The target is an MPN domain-containing protein from unclassified Theionarchaea, possibly one domain of a longer chain: MFLNQEQFRVILLDSKKRLIRTCIVSIGSLNAATVHPRDVYRPAITYGAASLILVHNHPSGDPTPSDQDILLAQQLYMCGSILDITVSDHAIIGTEGFVCLKEQELI

The starting binder is an 84-residue minibinder: QSVLERVRRAAERLRRILEEMAPGAAEVAEEAAETGDEDVVKEFVKKTAKDDEEYQQVLDILMGLYVLLLELIREEEEEEEEEQ

In silico complex, binder last:
């Protein structure tokens, strides 16, 4: 049986918005306990990212952000501001569409 | 600027934020980075934040981030020593 698990990924970008790499940060339930800022920002710093895009999916197929999704995104945005590594957006991927948290002004 | 210089600059900024936010927080995080004992950070946050859950979360995150930056600086310095 394919397990419909949440995956949290980070797309690392250089100063010209070109892809450096994509990192999988977490597989499974996504919250502050399973996605820690350290797990996002260690690779971002190591690979010299100037900015990043956060991406995760909902197994339900519904891209509507939960309160926990919004809180996690806000925490990561705060860390990025301190580190001068811009969080360009946070996309939540569903079956038929996606939601971008910064575009919707949630971060 | 090199990645290491940017990390050092971010660490200095974060240290100042921690000094303003909670006296002693920066020193506790520095101890944790040096010894590898992150329990001292957890104890400090619990004692300092008491019943303020939002303050507790923010303090824990910022101290943890400072520990990360210090670890990365040390790792880079060790790699430079090995290459000499």
């Amino acid at each position: 049986m394919f397990l419909n698990q949440e995956q949290f990924r980070v797309i690392l970008l250089d100063s010209k918005k070109r892809l450096i790499r994509t990192c999988i940060v977490s597989i499974g339930s996504l919250n502050a306990a399973t996605v820690h800022p350290r797990d996002v920002y260690r690779p971002a710093i190591t690979y010299g990212a100037a900015s990043l895009i956060l991406v995760h999916n909902h197994p339900s197929g519904d891209p509507t952000p939960s309160d926990q999704d919004i809180l996690l995104a806000q925490q990561l945005y705060m860390c990025g501001s301190i580190l001068d590594i811009t969080v360009s957006d946070h996309a939540i991927i569903g079956t038929e569409g996606f939601v971008c948290l910064k575009e919707q002004e949630l971060i | 600027q090199s990645v290491l210089e940017r990390v050092r600059r971010a660490a200095e900024r974060l240290r100042r934020i921690l000094e303003e936010m909670a006296p002693g927080a920066a020193e506790v995080a520095e101890e944790a980075a040096e010894t590898g004992d992150e329990d001292v950070v957890k104890e400090f946050v619990k004692k300092t934040a008491k019943d303020d859950e939002e303050y507790q979360q923010v303090l824990d995150i910022l101290m943890g981030l400072y520990v990360l930056l210090l670890e990365l600086i040390r790792e880079e310095e060790e790699e430079e020593e090995e290459e000499q």

The site is mostly helical. One stretch of the target presents P37, Y41 and I45 alongside the positively charged R38 and R42. Another presents Q75 and the nonpolar M78, C79, I82 and L83, followed by a loop bearing D84 and I85. The binder lays its fourth helix across both stretches, while its first helix touches I82 and L83. Nothing here is measured in the laboratory: every structure is a prediction, and every outcome is a computed judgment of the interface.

Trial 1 makes the binder mutations R13K, Y55L, I61T and G64P. R13 grazes the target's I82, I61 rests against its P37 and Q75, and Y55 and G64 have no lasting contact. The variant ranks better and becomes the running best. T61 hydrogen-bonds to the target's Q75 and lies against M78, K13 brushes S81 and I82, and L55 and P64 stay unengaged. The binder's Q57 and L62 also settle onto Q75 and I82, respectively. Threonine offers a hydroxyl and a methyl group, which plausibly suits this border between polar and nonpolar surface, though the mutations cannot be credited separately.

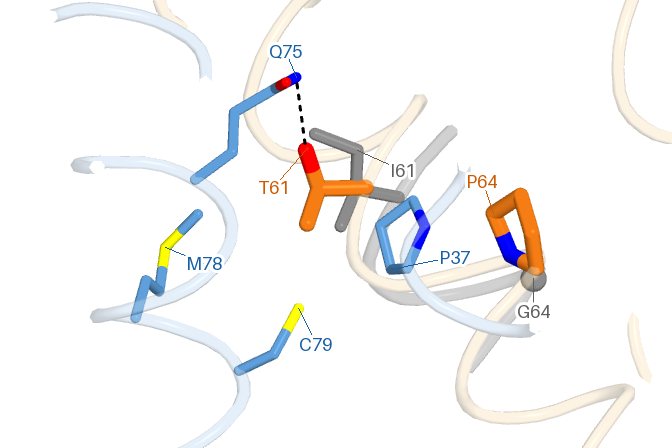
I61T and G64P near the target's P37, Q75, M78 and C79, with old side chains in gray, new ones in orange and target residues in blue. Here and below, any dashes link polar atoms that lie close in one sampled model; some don't hold up in repeat predictions, and the text doesn't count them.

Trial 2 combines V3T, R6I, L69M and E71L. On the target, V3 skims I45, R6 hydrogen-bonds to the backbone of A49, L69 sits against L83, and E71 forms salt bridges with R38 and R42. Predicted affinity falls sharply, and the binder can no longer be placed reliably. There are no new contacts to interpret, but isoleucine and leucine cannot supply the polar bonds of R6 and E71, which is a likely cost.

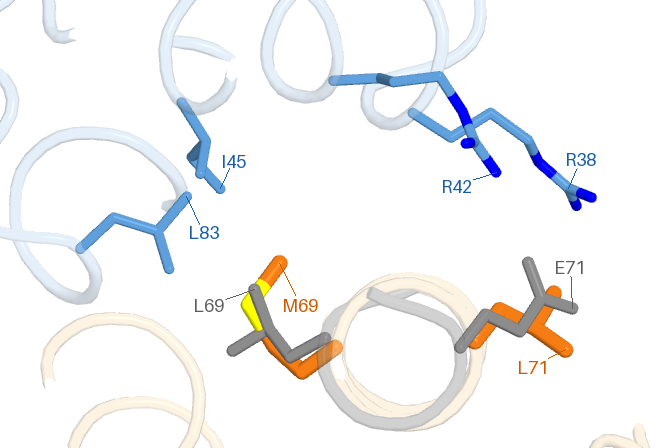
L69M and E71L with the target's R38, R42, I45 and L83.

Trial 3 introduces K13T, E71W and L72D. K13 lightly touches the target's S81 and I82, E71 pairs with its R38 and R42, and L72 covers its I45. This design ranks worse. T13 only grazes I82, W71 finds no partner, and D72 forms a salt bridge with R42. The binder's R6 and V3 gain contacts around the target's T46, but L65 leaves C79 and L83, and L14 leaves I82. The new charge pair apparently does not repay the loss of E71 and of nonpolar packing.

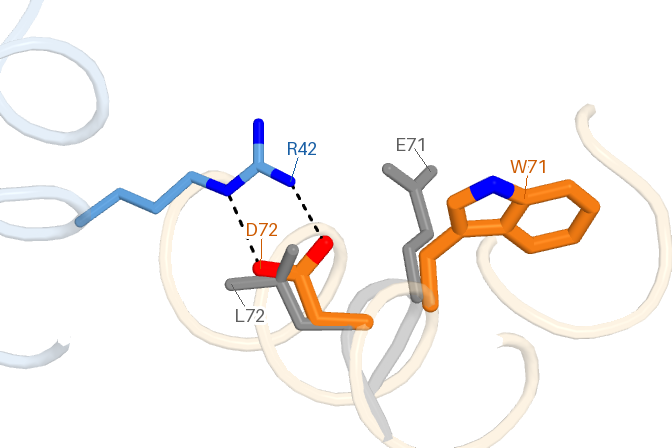
L72D and E71W beside the target's R42, with the old binder laid onto the new pose.

Trial 4 tests V7S, Q57E and E75K. V7 brushes the target's I45, Q57 leans on its Q75, and the binder's E75 pairs with its R42. The variant is predicted to bind worse. S7 and E57 make only glancing contact, K75 makes none, and the binder's E71 also loses R42, although contacts appear near the target's H36 and P37. Putting a positive charge where an acid met an arginine is the likeliest problem.

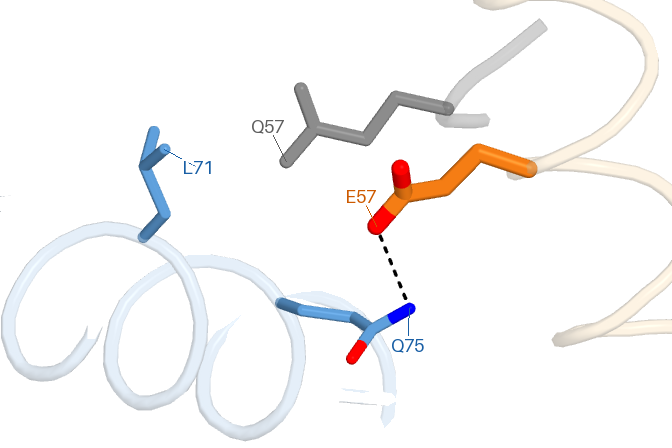
Q57E with the target's L71 and Q75.

Trial 5 makes the single mutation L68W, at a leucine lying against the target's R38, Y41 and R42. The ranking is about the same, and leucine stays. Tryptophan touches the same residues. Elsewhere, the binder's R6 and A10 gain packing, L65 shifts from the target's L83 to I82, and E71 loses its bridge to R42. There seems to be room for a large ring, with gains and losses roughly cancelling.

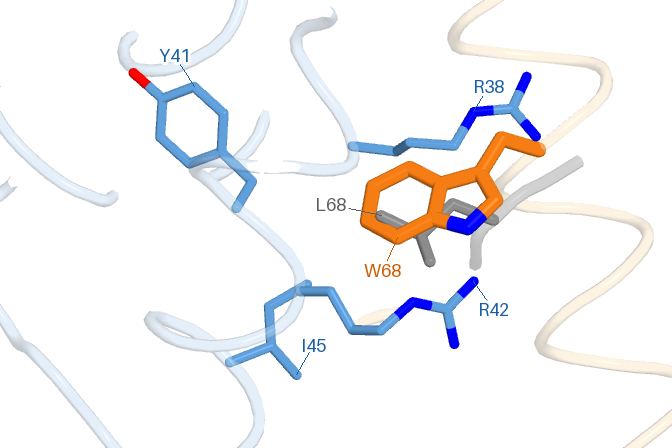
L68W among the target's R38, Y41, R42 and I45.

Trial 6 brings together L62M, L65W and L72V. These leucines meet the target at I82, at C79 and L83, and at I45, respectively. The design ranks far worse, with no trustworthy model of the complex. Tryptophan may be too bulky for the central position 65, and valine may be too short to reach I45, but neither idea is tested alone.

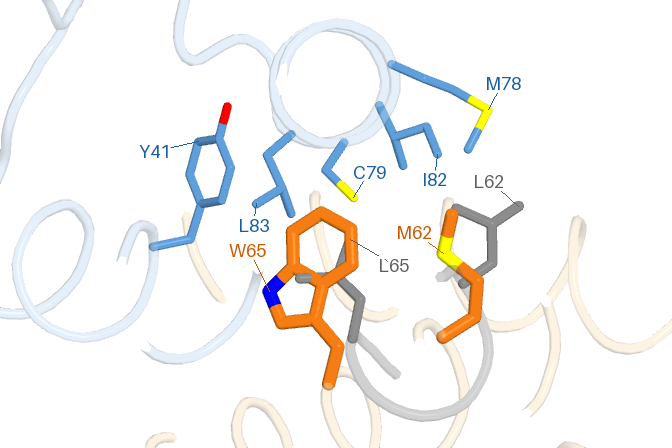
L65W and L62M with the target's Y41, M78, C79, I82 and L83.

Trial 7 applies A10L, V58L and E78A. A10 only just reaches the target's L83, while V58 and the binder's E78 have no persistent contact. Predicted affinity rises, and this variant becomes the running best. L10 now presses on the target's L83 and L58 on its M78, while A78 remains free. The binder's R9 also gains a salt bridge with the target's D84, though L14 and Q57 lose packing. The longer nonpolar side chains probably fill space that alanine and valine leave open.

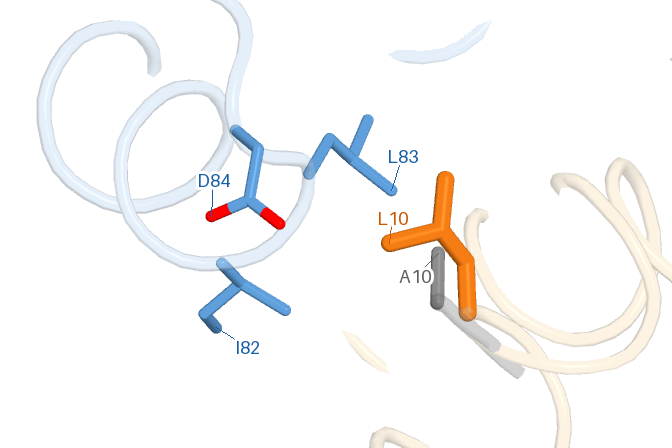
A10L beside the target's I82, L83 and D84.

Trial 8 makes R9K, L58I, L62M and E71D. On the target, R9 pairs with D84, L58 rests on M78, L62 rests on I82, and E71 bridges R38 and R42. The result ranks far worse. K9 loses D84, I58 scarcely meets M78, and D71 holds only R38. M62 keeps I82, but the binder's K13 and I17 no longer pack there. Each mutation preserves charge or nonpolar character, so the loss suggests that reach and shape matter too.

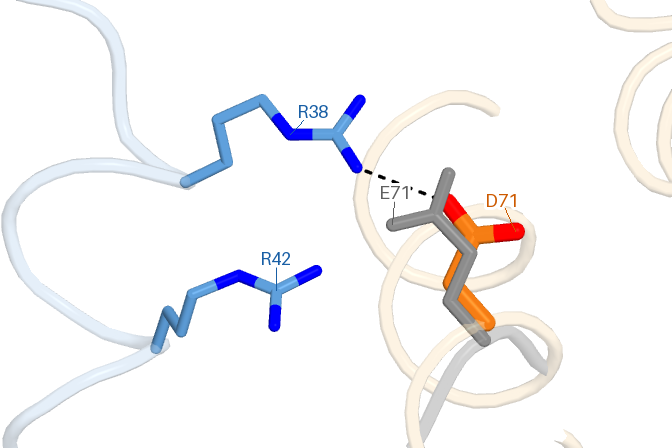
E71D with the target's R38 and R42.

Trial 9 combines R9Q, I17A and L58I, at residues that contact the target's D84, I82 and M78, respectively. Predicted affinity drops steeply. None of the new side chains keeps a steady contact, and the binder's L69 comes off the target's L83. Glutamine lacks the charge for a salt bridge, alanine is short, and isoleucine branches nearer the backbone than leucine does. Any of these could contribute.

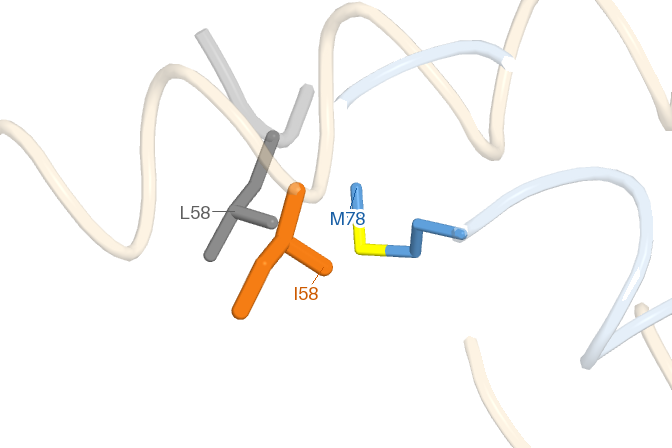
L58I beside the target's M78.

Trial 10 introduces E31K, L62P and L68F. E31 has no stable contact, L62 lies on the target's I82, and L68 lies along its R38, Y41 and R42. The variant is predicted to bind far worse, and its position on the target is uncertain. Since position 68 accepts tryptophan in trial 5, suspicion falls more on P62, which removes a packing leucine and may distort the helix.

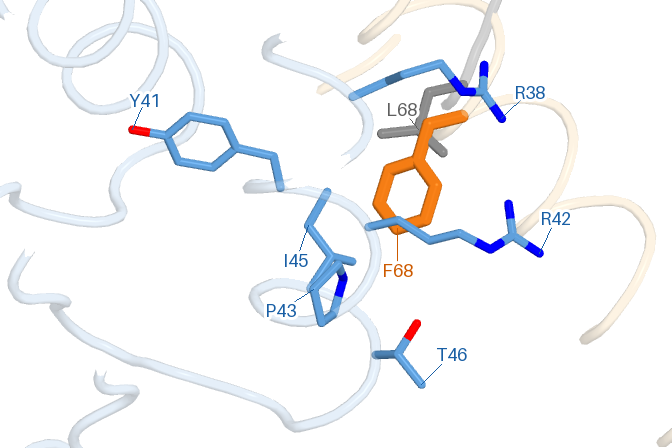
L68F with the target's R38, Y41, R42 and I45, with the variant laid onto the earlier design's pose.

Trial 11 changes only L62, the leucine on the target's I82, making L62E. It ranks worse. Glutamate still lies against I82, but the binder's K13 and I17 lose their packing on that residue while L14 gains it. A carboxylate probably fits poorly in this nonpolar cluster and unsettles its neighbors.

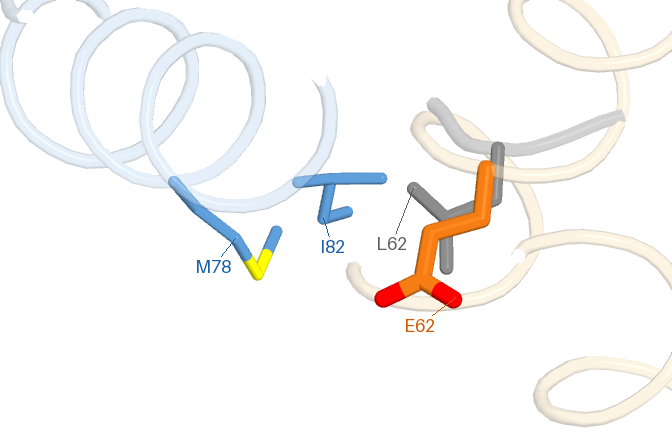
L62E with the target's M78 and I82.

Trial 12 tests E38Y, V41I and Q57D. The binder's E38, in its third helix, forms a salt bridge with the target's R38, while V41 and Q57 now have no steady contact. The design is predicted to bind better and takes over as the running best. None of the new side chains engages the target, though the binder's P64 gains a backbone hydrogen bond to R38. The contacts do not clearly explain the improvement.

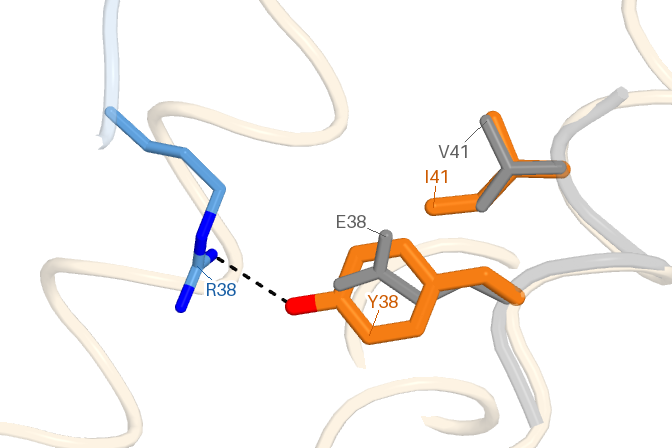
The binder's E38Y and V41I near the target's R38.

Trial 13 makes P64D alone, replacing the proline whose backbone bonds to the target's R38. Predicted affinity rises, and the mutation is carried forward. D64 forms a salt bridge with R38. The binder's L62 gains the target's M78 and L65 gains P37, while T61 gives up its packing on Q75 and M78. The benefit belongs to this mutation and probably comes from the charge pair, although removing a proline may also relax the helix.

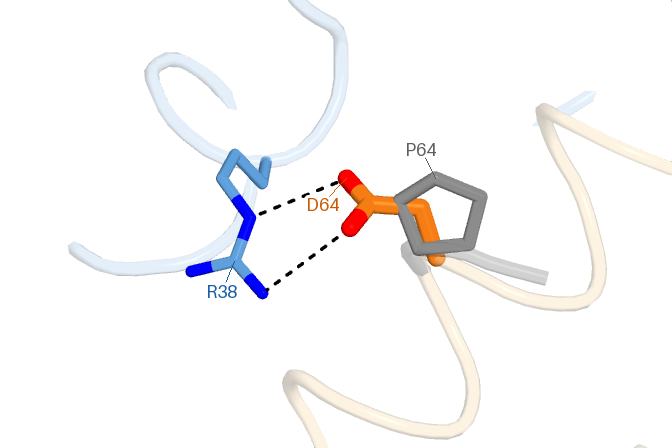
P64D beside the target's R38.

Trial 14 restores the binder's original glutamate with Y38E, replacing a tyrosine that has no steady contact. The ranking holds about level, so the running best keeps tyrosine. E38 does not recover its salt bridge, perhaps because D64 now engages the target's R38. In this background, tyrosine has no evident advantage.

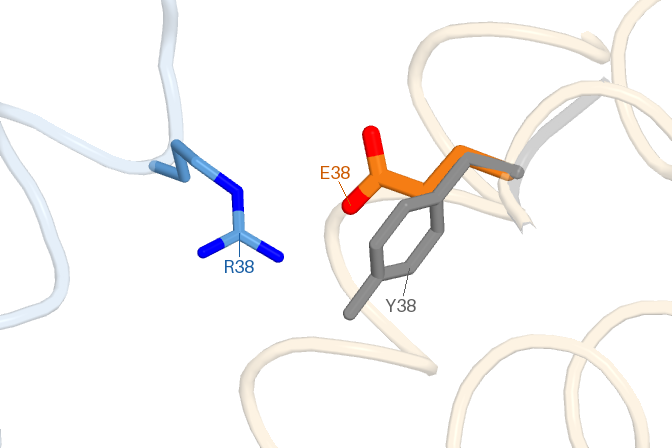
The binder's Y38E near the target's R38.

Trial 15 uses L69A to shorten a leucine that rests on the target's L83. The variant is predicted to bind worse. A69 falls out of contact, and the binder's L62 loses the target's M78. The binder's L10, L14 and D64 pick up packing on I45, L83 and R38, respectively, but this apparently cannot replace the nonpolar cover that L69 provides.

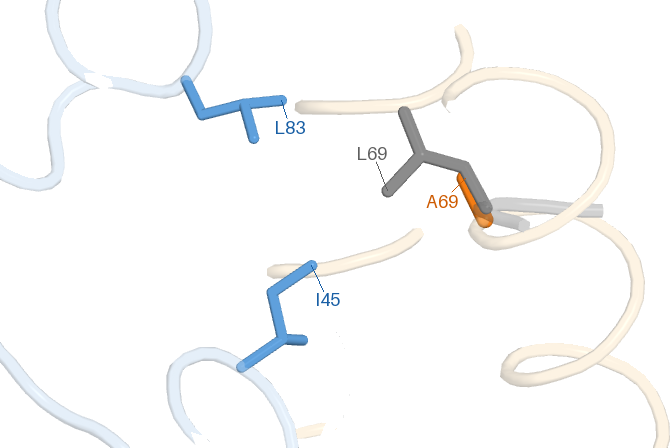
L69A with the target's I45 and L83.

Trial 16 combines V3I, E53P and E54R. V3 skims the target's I45 and T46, and neither glutamate makes a lasting contact. Predicted affinity is essentially unchanged, and the mutations are not kept. I3 settles against T46, while P53 and R54 remain unengaged. The added contact may be too peripheral to matter, or the other mutations may offset it.

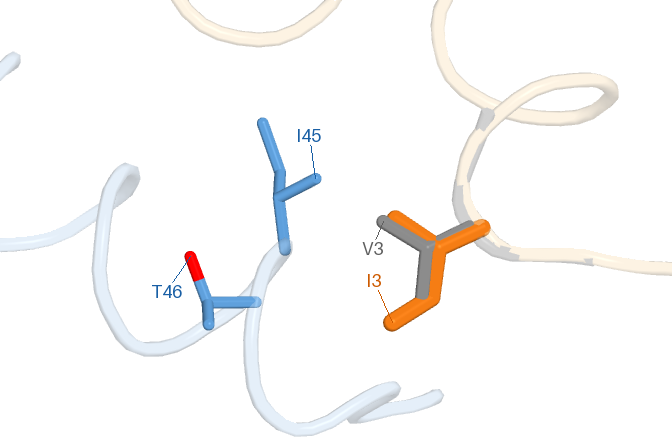
V3I near the target's I45 and T46.

Trial 17 applies V3F, V7A, L58E and L62D. On the target, V3 grazes I45 and T46, V7 grazes I45, L58 covers M78, and L62 covers M78 and I82. This design ranks worse. F3 packs against I45 and T46, but A7 and E58 make no contact and D62 hardly reaches I82. The binder's R6 and L69 lose packing too. Placing acids over nonpolar surface probably outweighs anything the ring adds, in keeping with L62E.

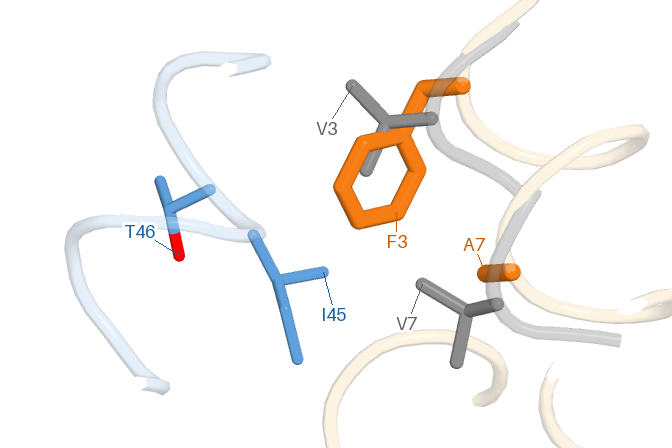
V3F and V7A with the target's I45 and T46.

Trial 18 makes R9K, L10M, L14A and E71Y. R9 pairs with the target's D84, L10 sits on its L83, L14 brushes its I82, and E71 pairs with its R38 and R42. Predicted affinity falls a long way, and no dependable binding arrangement emerges. The cause cannot be isolated, but every variant replacing R9 or E71 has ranked worse, which suggests that their salt bridges matter.

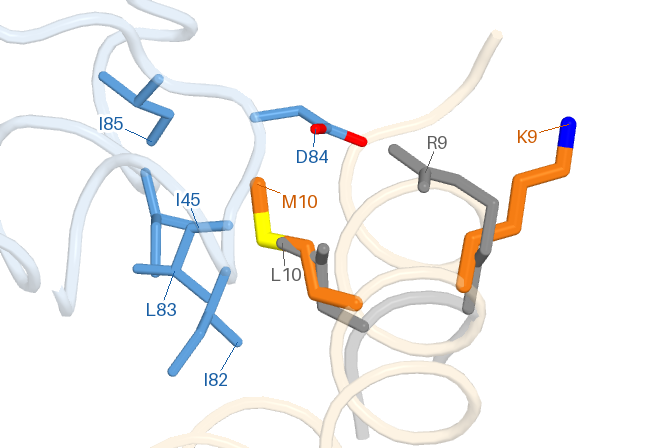
L10M and R9K with the target's I45, I82, L83, D84 and I85.

Trial 19 takes V3I by itself, at the valine that lightly touches the target's I45 and T46. It ranks about the same, and valine stays. I3 again lies against T46, so extra packing at this edge seems to bring little even without accompanying mutations.

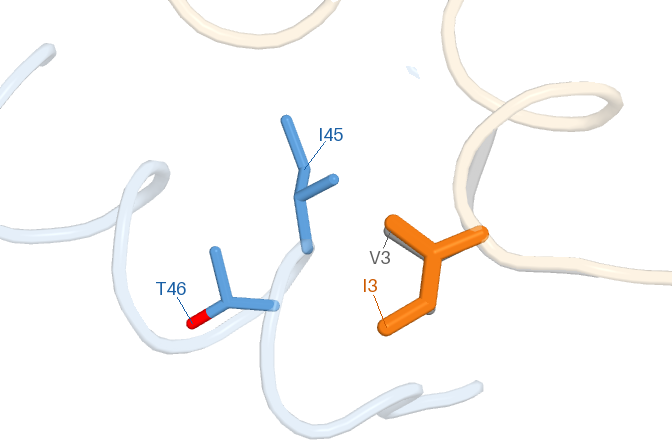
V3I beside the target's I45 and T46.

The best design overall is the one from trial 13: QSVLERVRRLAEKLRRILEEMAPGAAEVAEEAAETGDYDVIKEFVKKTAKDDEELQDLLDTLMDLYVLLLELIREEEAEEEEEQ

It carries A10L, R13K, E38Y, V41I, Y55L, Q57D, V58L, I61T, G64D and E78A. It ranks far better than the starting binder, and its interface is predicted with confidence.

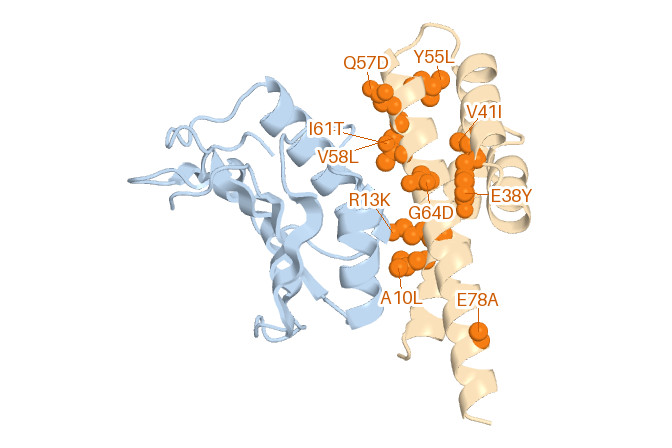
The whole final complex, with the target in pale blue, the binder in pale orange and side chains that differ from the start as orange spheres.

For this target, the predictions favor a nonpolar center flanked by matched charges. The binder's L10, I17, L58, L62, L65 and L69 cover the target's M78, C79, I82 and L83, while L68 and L72 lie along R38, R42 and I45. Acids at binder positions 64, 71 and 75 meet the target's R38 and R42, with aspartate at 64 and the longer glutamate at the other two. On the opposite flank, the binder's R9 and K13 pair with the target's D84, R6 bonds to the backbone of A49, and T61 supplies a hydrogen bond to Q75.

Single mutations give the firmest evidence, favoring aspartate over proline at binder position 64, leucine over glutamate at 62, and leucine over alanine at 69. Combined mutations argue more tentatively against replacing R9 or E71, reversing the charge at 75, or putting isoleucine or an acid at 58, proline at 62 or tryptophan at 65. Extra bulk at 3 or 68 is tolerated but brings no predicted gain.